Reshaping a nanobody interface with a WYL domain protein

A proline sits exposed in a strand of the target, a WYL domain-containing protein from Paenibacillus. Its small nonpolar ring stands out on a surface rich in arginine and lysine, and a 122-residue nanobody is modelled over it.

Target sequence: MSVKELEKLIGQVIEIIYEDKSGNITQRRVEVHGIKGGLLRATCLTTGGPRVFRTANILAWRQAKARYAG

Starting nanobody: EVKLVESGGGLVQPGGSLRLSCAASGFTFSSYIMAWYRQTPGKQRDLVADILPDGDTYYGDSVKGRFTISRDNTKNTVYLQMNSLKPEDTAVYYCTAAPYDEGGIEWEYPSWGQGTQVTVSS

In silico complex, binder last:
Amino acid sequence: MSVKELEKLIGQVIEIIYEDKSGNITQRRVEVHGIKGGLLRATCLTTGGPRVFRTANILAWRQAKARYAG
Amino acid sequence: EVKLVESGGGLVQPGGSLRLSCAASGFTFSSYIMAWYRQTPGKQRDLVADILPDGDTYYGDSVKGRFTISRDNTKNTVYLQMNSLKPEDTAVYYCTAAPYDEGGIEWEYPSWGQGTQVTVSS
Repeated sequence: MSVKELEKLIGQVIEIIYEDKSGNITQRRVEVHGIKGGLLRATCLTTGGPRVFRTANILAWRQAKARYAG
Repeated sequence: EVKLVESGGGLVQPGGSLRLSCAASGFTFSSYIMAWYRQTPGKQRDLVADILPDGDTYYGDSVKGRFTISRDNTKNTVYLQMNSLKPEDTAVYYCTAAPYDEGGIEWEYPSWGQGTQVTVSS
């Protein structure tokens, strides 16, 4: 995915399909904060804490519901 | 056991400054993402700033240019320098730590401190 495509998602909640360092394919719901240094900076909505994702390893994304209340 | 203790909050006038500190123990500090989140009553915690193990930083748009996150790995401490404070910065500020794992195992919960109150009021 291009950085320009990801920059349009800042502030949104998305689901990403991600290939991690071990080659595992995962799906994560995240609130996108920004892109810097080849990394997507996000809050993971499963754990509530900060995560980073290598933009080159984001295989796909889609819009998700707004951040969970609570 | 992971322990995070925030300090440095208080009451300041608009335009003032505060420096928050978060003392950490119980984990390999230098390998963790450290971050500050803030929360107002009835709302979710919002990211203020994060800092990666290599020192690279990220800031929320509302604080960029006014706040600076830093870390001292020799003291296991993360800091938030807050300048040009505004009433909308009023919140409880939380320090958190999460493993630096680019999309790895998700089952580790982030650790949180108890928070320090920052109040910006004329």

Numbering runs sequentially along each chain and follows no antibody scheme. The proline is target P50, initially surrounded by binder I33, Y37, T96 and A98. The binder's CDR2 loop faces target H33, K36 and R41, while CDR3 reaches target T47, V52 and R54. All structures and outcomes here are computed, not measured, and real binding may differ. Each round mutates the incumbent, the best binder so far, and is judged against it.

Round 1. The mutant carries A to L at position 35, G to W at position 103 and E to D at position 106; predicted target binding is diminished. G103 only grazes target D20, R28 and R51, whereas W103 rests against target Y18 and D20. Neither L35 nor D106 holds a steady contact. The binder shifts, parting I33 from target P50 and breaking the hydrogen bond from Y37 to target T43. Added bulk may displace it, but no single mutation can be blamed.

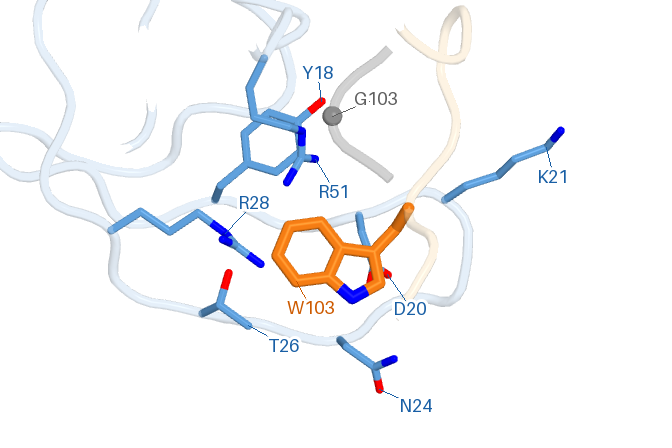
G to W at position 103 near target Y18, D20, R28 and R51, with the old binder laid onto the new pose; the old side chain is gray, the new one orange and the target's residues blue. These views use one predicted model apiece and draw its polar contacts as dashes; a bond that most other predictions lack is treated as absent in the text.

Round 2. The predicted affinity conferred by Y to F at position 58 exceeds that of the incumbent. Both rings lie against target H33, G34 and R41, but phenylalanine gives up the hydrogen bond to the backbone of H33. Binder Q44 also loses contact with target Y68 and A69. Lost contacts do not explain a gain, though the hydroxyl may cost more to strip of water than its bond repays. F58 is carried forward.

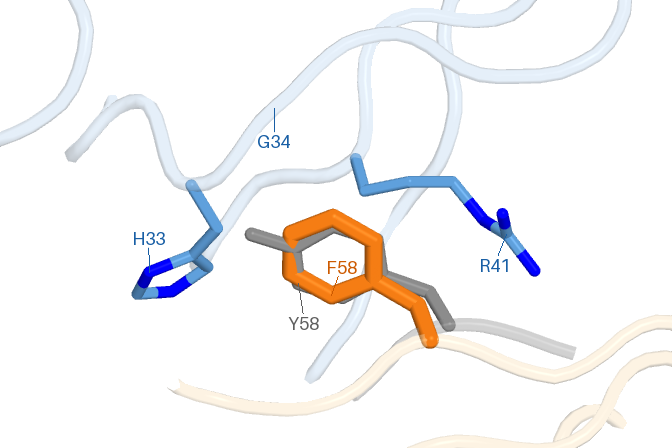
Y to F at position 58, beside target H33, G34 and R41.

Round 3. With D to G at position 50, D to E at position 56 and F to N at position 58, the nanobody likely ranks far below the incumbent as a binder. In the incumbent's CDR2, D50 forms a salt bridge with target R41, D56 pairs with target K36 and R41, and F58 covers the adjoining patch. The variant cannot be placed reliably, so its contacts are unknown. Removing one acid, lengthening another and losing the ring plausibly undoes this cluster.

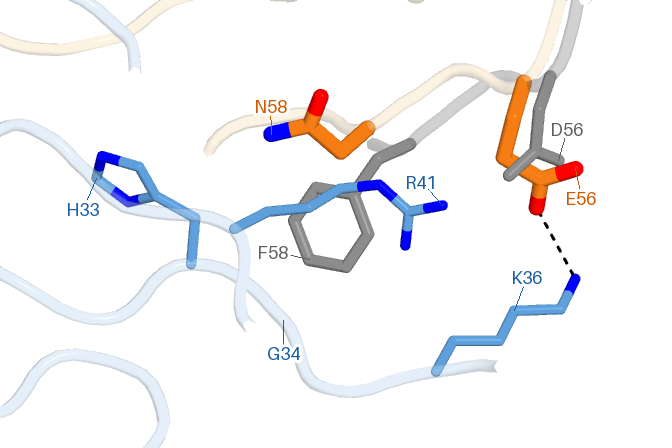
F to N at position 58 and D to E at position 56, with target H33, G34, K36 and R41.

Round 4. The mutant carries F to N at position 58 alone; modelled target binding is diminished. Asparagine restores a hydrogen bond to the backbone of target H33 and still touches target R41, but no longer covers H33 and G34. A broad ring thus seems worth more here than the bond. The loss is smaller than in round 3, suggesting that one or both aspartate mutations added to the harm there.

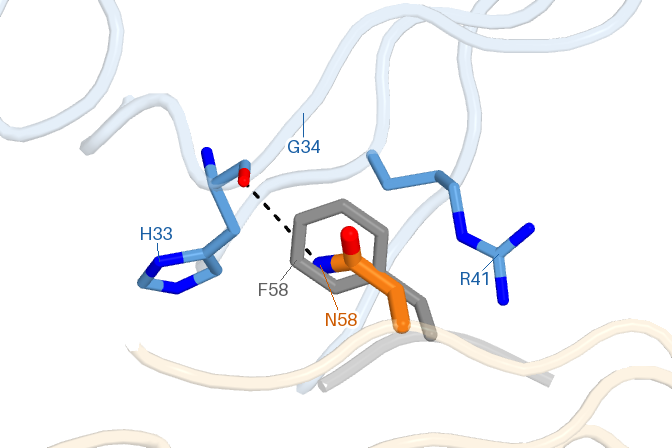
F to N at position 58, beside target H33, G34 and R41.

Round 5. The computed affinity conferred by D to W at position 101 roughly equals that of the incumbent. This CDR3 aspartate forms a salt bridge with target R51, while tryptophan finds no lasting partner. Binder E102 gains contact with target Y18. Either that compensates, or the bridge contributes little in this setting. The incumbent keeps D101.

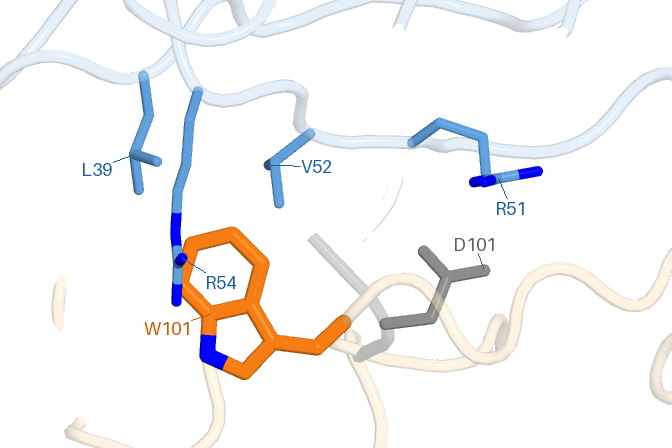
D to W at position 101, with target L39, R51, V52 and R54.

Round 6. With A to I at position 35, G to W at position 104 and I to L at position 105, predicted binding falls far below the incumbent's. Beforehand, A35 touches target P50, the G104 backbone hydrogen-bonds to target R28 and R51, and I105 only skims the surface. Afterward, no trustworthy placement emerges. Larger side chains at 35 or 104 may not fit, although their effects cannot be separated.

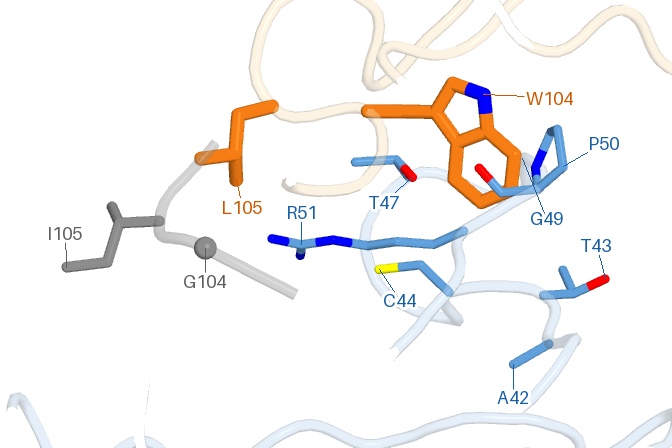
G to W at position 104 and I to L at position 105, laid onto the earlier design's pose near target T43, T47, P50 and R51.

Round 7. The mutant carries T to W at position 57 and P to D at position 110; predicted target binding is enhanced. In CDR2, W57 keeps the backbone hydrogen bond to target K36 and adds packing against that lysine. In CDR3, D110 stays against target T47 and G49, now hydrogen-bonding to both and forming a salt bridge with target R51. Aromatic rings suit lysine's long chain and acids suit arginine, so either mutation could be responsible. Both are carried forward.

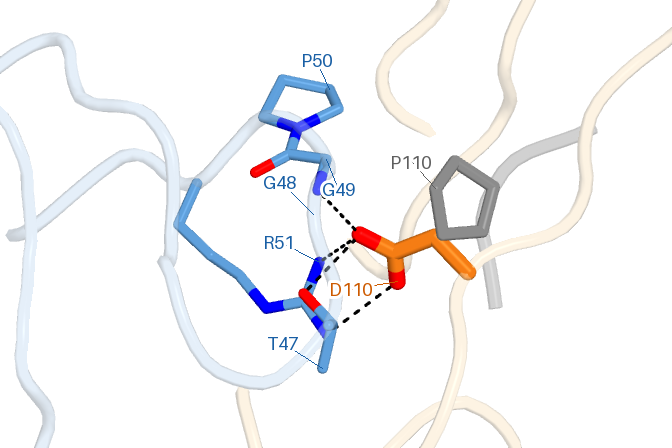
P to D at position 110, beside target T47, G49 and R51.

Round 8. The expected affinity conferred by I to S at position 33 and F to E at position 58 trails that of the incumbent by a wide margin. I33 in CDR1 spans target P50, R51 and V52, whereas serine hardly reaches V52. E58 retains target R41 but leaves H33, G34 and K36, and binder W57 also releases K36. Both mutations trade nonpolar surface for polar groups, probably weakening separate patches at once.

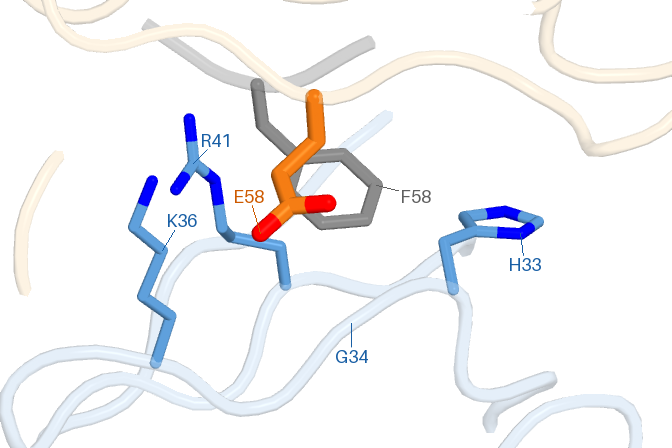
F to E at position 58, with target H33, G34, K36 and R41.

Round 9. With A to W at position 98, the design likely ranks far below the incumbent as a binder. Alanine, at the base of CDR3, touches target P50, and tryptophan reaches target R51 as well. However, binder I33 loses R51, and binder D110 loses its hold on target G49. The large ring appears to gain its contact by crowding out its neighbours.

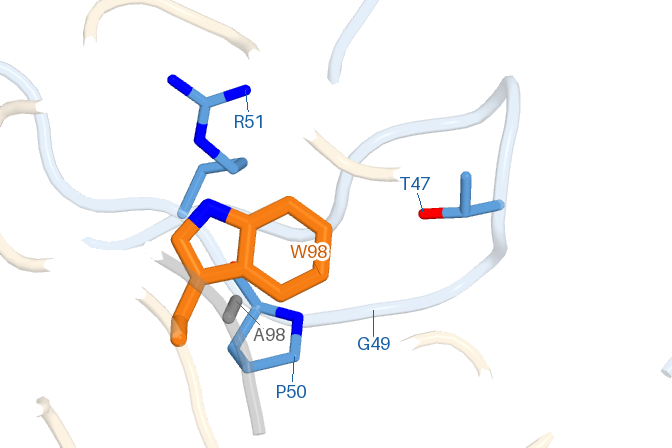
A to W at position 98, with target T47, G49, P50 and R51.

Round 10. The mutant carries E to R at position 106, W to D at position 107 and D to P at position 110; computed target binding is enhanced. Where E106 has no steady partner, R106 bonds through its backbone to target R51. W107 merely brushes target T47, but D107 forms salt bridges with target R28 and R51 and nestles against T46 and T47. The restored P110 gives up the aspartate's polar bonds and lies along target T47 to G49. An acid may be better placed at 107 than at 110, though the credit belongs to the set. All three pass into the incumbent.

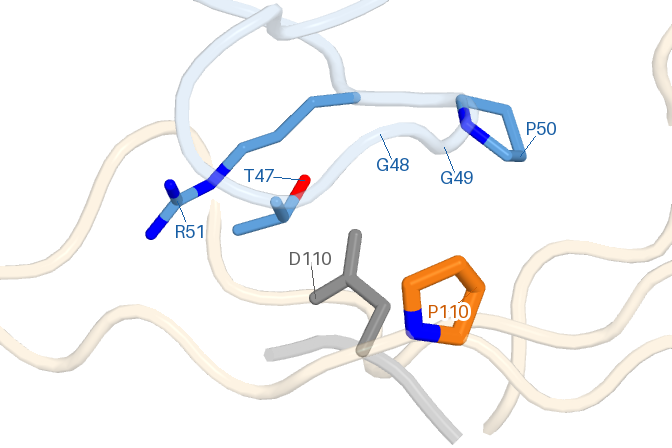
D to P at position 110, beside target T47, G48, G49 and R51.

Round 11. The predicted affinity conferred by G to L at position 103 and D to W at position 107 falls far short of the incumbent's. The G103 backbone bonds to target R28 and the backbone of target V52, while D107 pairs with target R28 and R51. Neither replacement keeps a stable contact. Binder E102 and G104 lose backbone bonds too, suggesting that this whole stretch of CDR3 lifts away.

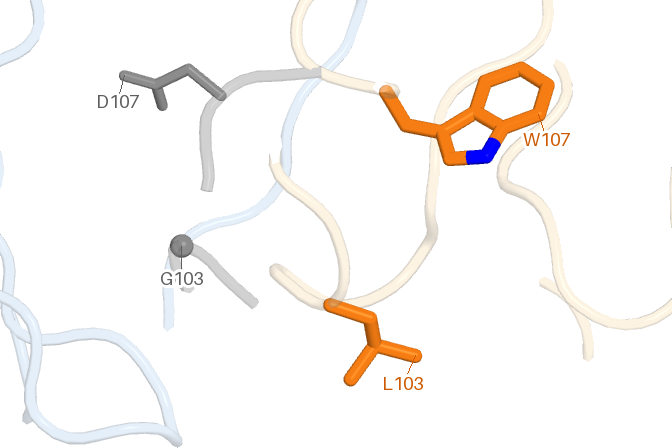
D to W at position 107 and G to L at position 103, with the old binder laid onto the new pose and no target residues drawn.

Round 12. With S to D at position 31, F to Y at position 58 and D to Y at position 107, the nanobody is expected to bind less well than the incumbent. Position 31 has no steady contact in either form. Y58 regains its bond to the backbone of target H33. Y107 hydrogen-bonds to target R28 and touches target C44, T46 and T47, but forms no salt bridge. The missing charge may matter, yet round 2 suggests that Y58 alone could account for the decline.

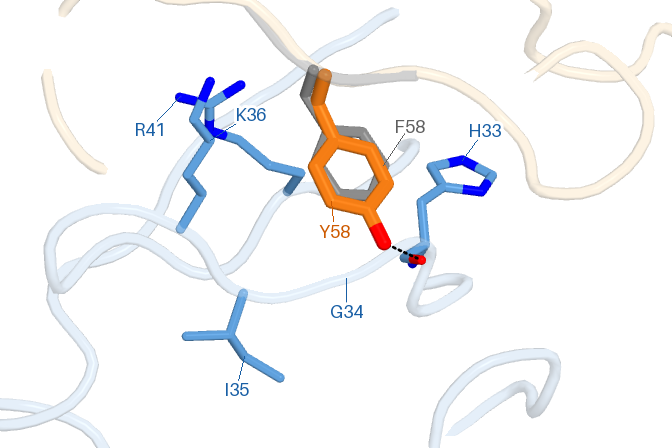
F to Y at position 58, with target H33, G34, K36 and R41.

Round 13. The mutant carries D to Y at position 50; modelled target binding is greatly diminished. Tyrosine still touches target R41 and extends to target P50 and V52, but the salt bridge to R41 disappears. Binder L52 also leaves R41, and W57 loses its backbone bond to target K36. Extra packing seems a poor substitute for a compact acid, whether the cost lies in lost charge or added bulk.

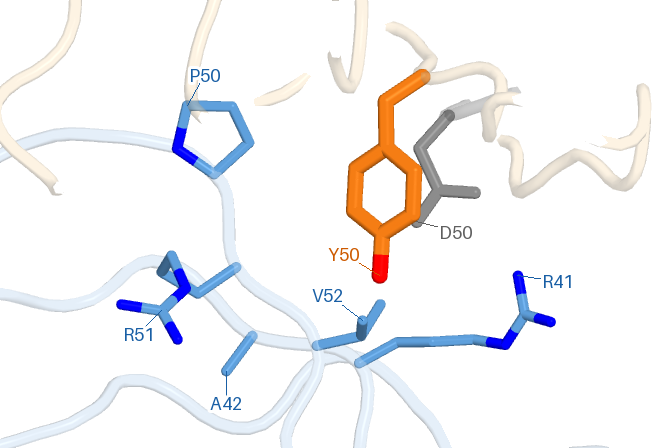
D to Y at position 50, beside target R41, P50 and V52.

Round 14. The computed affinity conferred by F to Y at position 58 and Y to F at position 100 trails far behind the incumbent's. Y58 again bonds to the backbone of target H33, and either ring at 100 rests on target V52. Elsewhere, binder G103 and I105 lose backbone bonds to target R28 and D20, respectively. The local contacts do not explain so large a drop, and a role for the Y100 hydroxyl remains only a possibility.

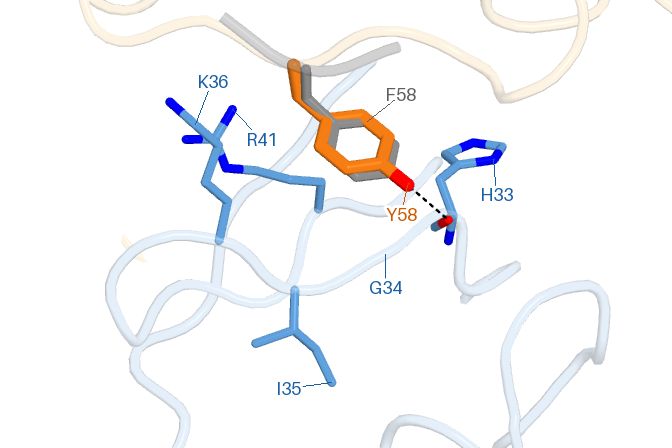
F to Y at position 58, shown among target H33, G34, I35, K36 and R41.

Round 15. With G to Y at position 103, the design likely ranks below the incumbent as a binder. Tyrosine leans on target K21 and R54 but forfeits glycine's backbone bonds to target R28 and V52. Binder I105 also lets go of target D20 and N24. Having no side chain probably lets glycine bring the loop close enough for its main chain to bond.

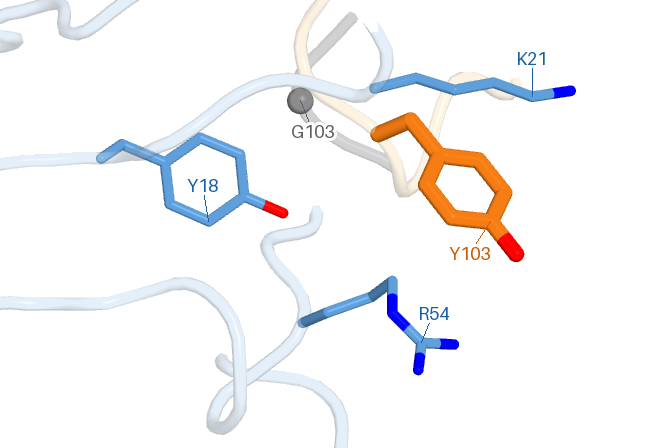
G to Y at position 103 near target Y18, K21 and R54, with the old binder laid onto the new pose.

Round 16. The mutant carries F to E at position 58 and G to S at position 103; predicted target binding is sharply diminished. E58 still touches target H33, G34 and R41, but puts a charge where the ring lay. S103 loses the backbone bonds to target R28 and V52 and only grazes D20 and K21. Even a small side chain may disturb this loop, although its share of the loss is unresolved.

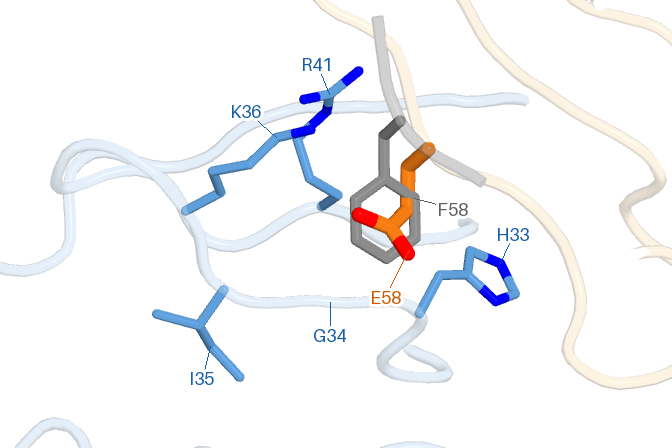
F to E at position 58, shown among target H33, G34, I35, K36 and R41.

Round 17. The expected affinity conferred by G to K at position 103 trails that of the incumbent. Lysine makes glancing contact with target K21 and S22 in place of glycine's backbone bonds. Binder E102 and G104 also lose their bonds to target Y18 and R28, respectively. Charge repulsion may contribute, but neutral tyrosine also fares worse, so the loss of glycine is the simpler explanation.

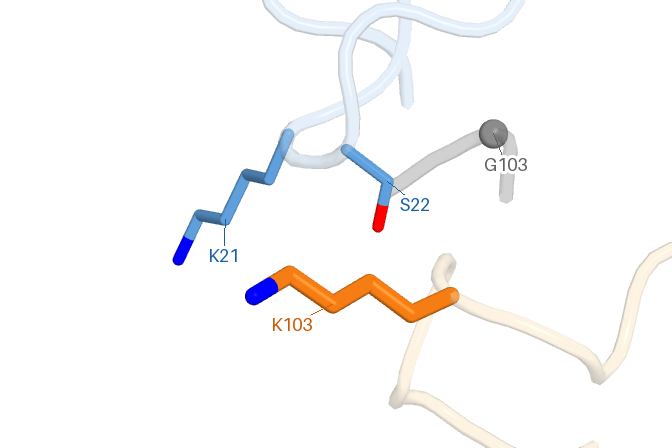
G to K at position 103 near target K21 and S22, with the old binder laid onto the new pose.

The best design of the series comes from round 10. It differs from the start by W57, F58, R106 and D107, ranks far above it in predicted binding, and has a confidently modelled interface.

Final nanobody: EVKLVESGGGLVQPGGSLRLSCAASGFTFSSYIMAWYRQTPGKQRDLVADILPDGDWFYGDSVKGRFTISRDNTKNTVYLQMNSLKPEDTAVYYCTAAPYDEGGIRDEYPSWGQGTQVTVSS

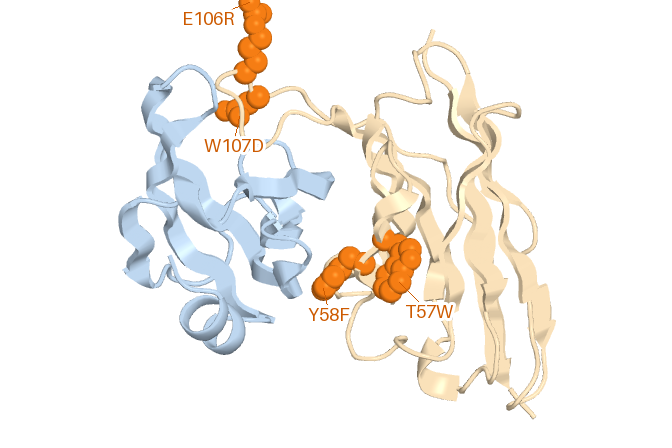
The whole final complex, with the target pale blue, the binder pale orange and the side chains that differ from the start as orange spheres.

Against this target, the predictions favor a CDR2 that combines acids with aromatic rings. Binder D50 pairs with target R41, supported by D56, which also reaches target K36. Phenylalanine at 58 covers target H33 and G34 and is preferred to the more polar residues tried. Around target P50, the favored binder keeps nonpolar I33 and small alanines at 35 and 98, with the clearest evidence at 98.

In CDR3, the predictions favor glycine at 103, and probably 104, so that the backbone can bond to target R28, R51 and V52. Binder D107 between target R28 and R51, along with R106, P110 and the CDR2 residue W57, is supported only in combination with other mutations. The changes to avoid are bulk beside the target's proline, a large neutral residue at 50, polar groups at 58 and side chains at 103.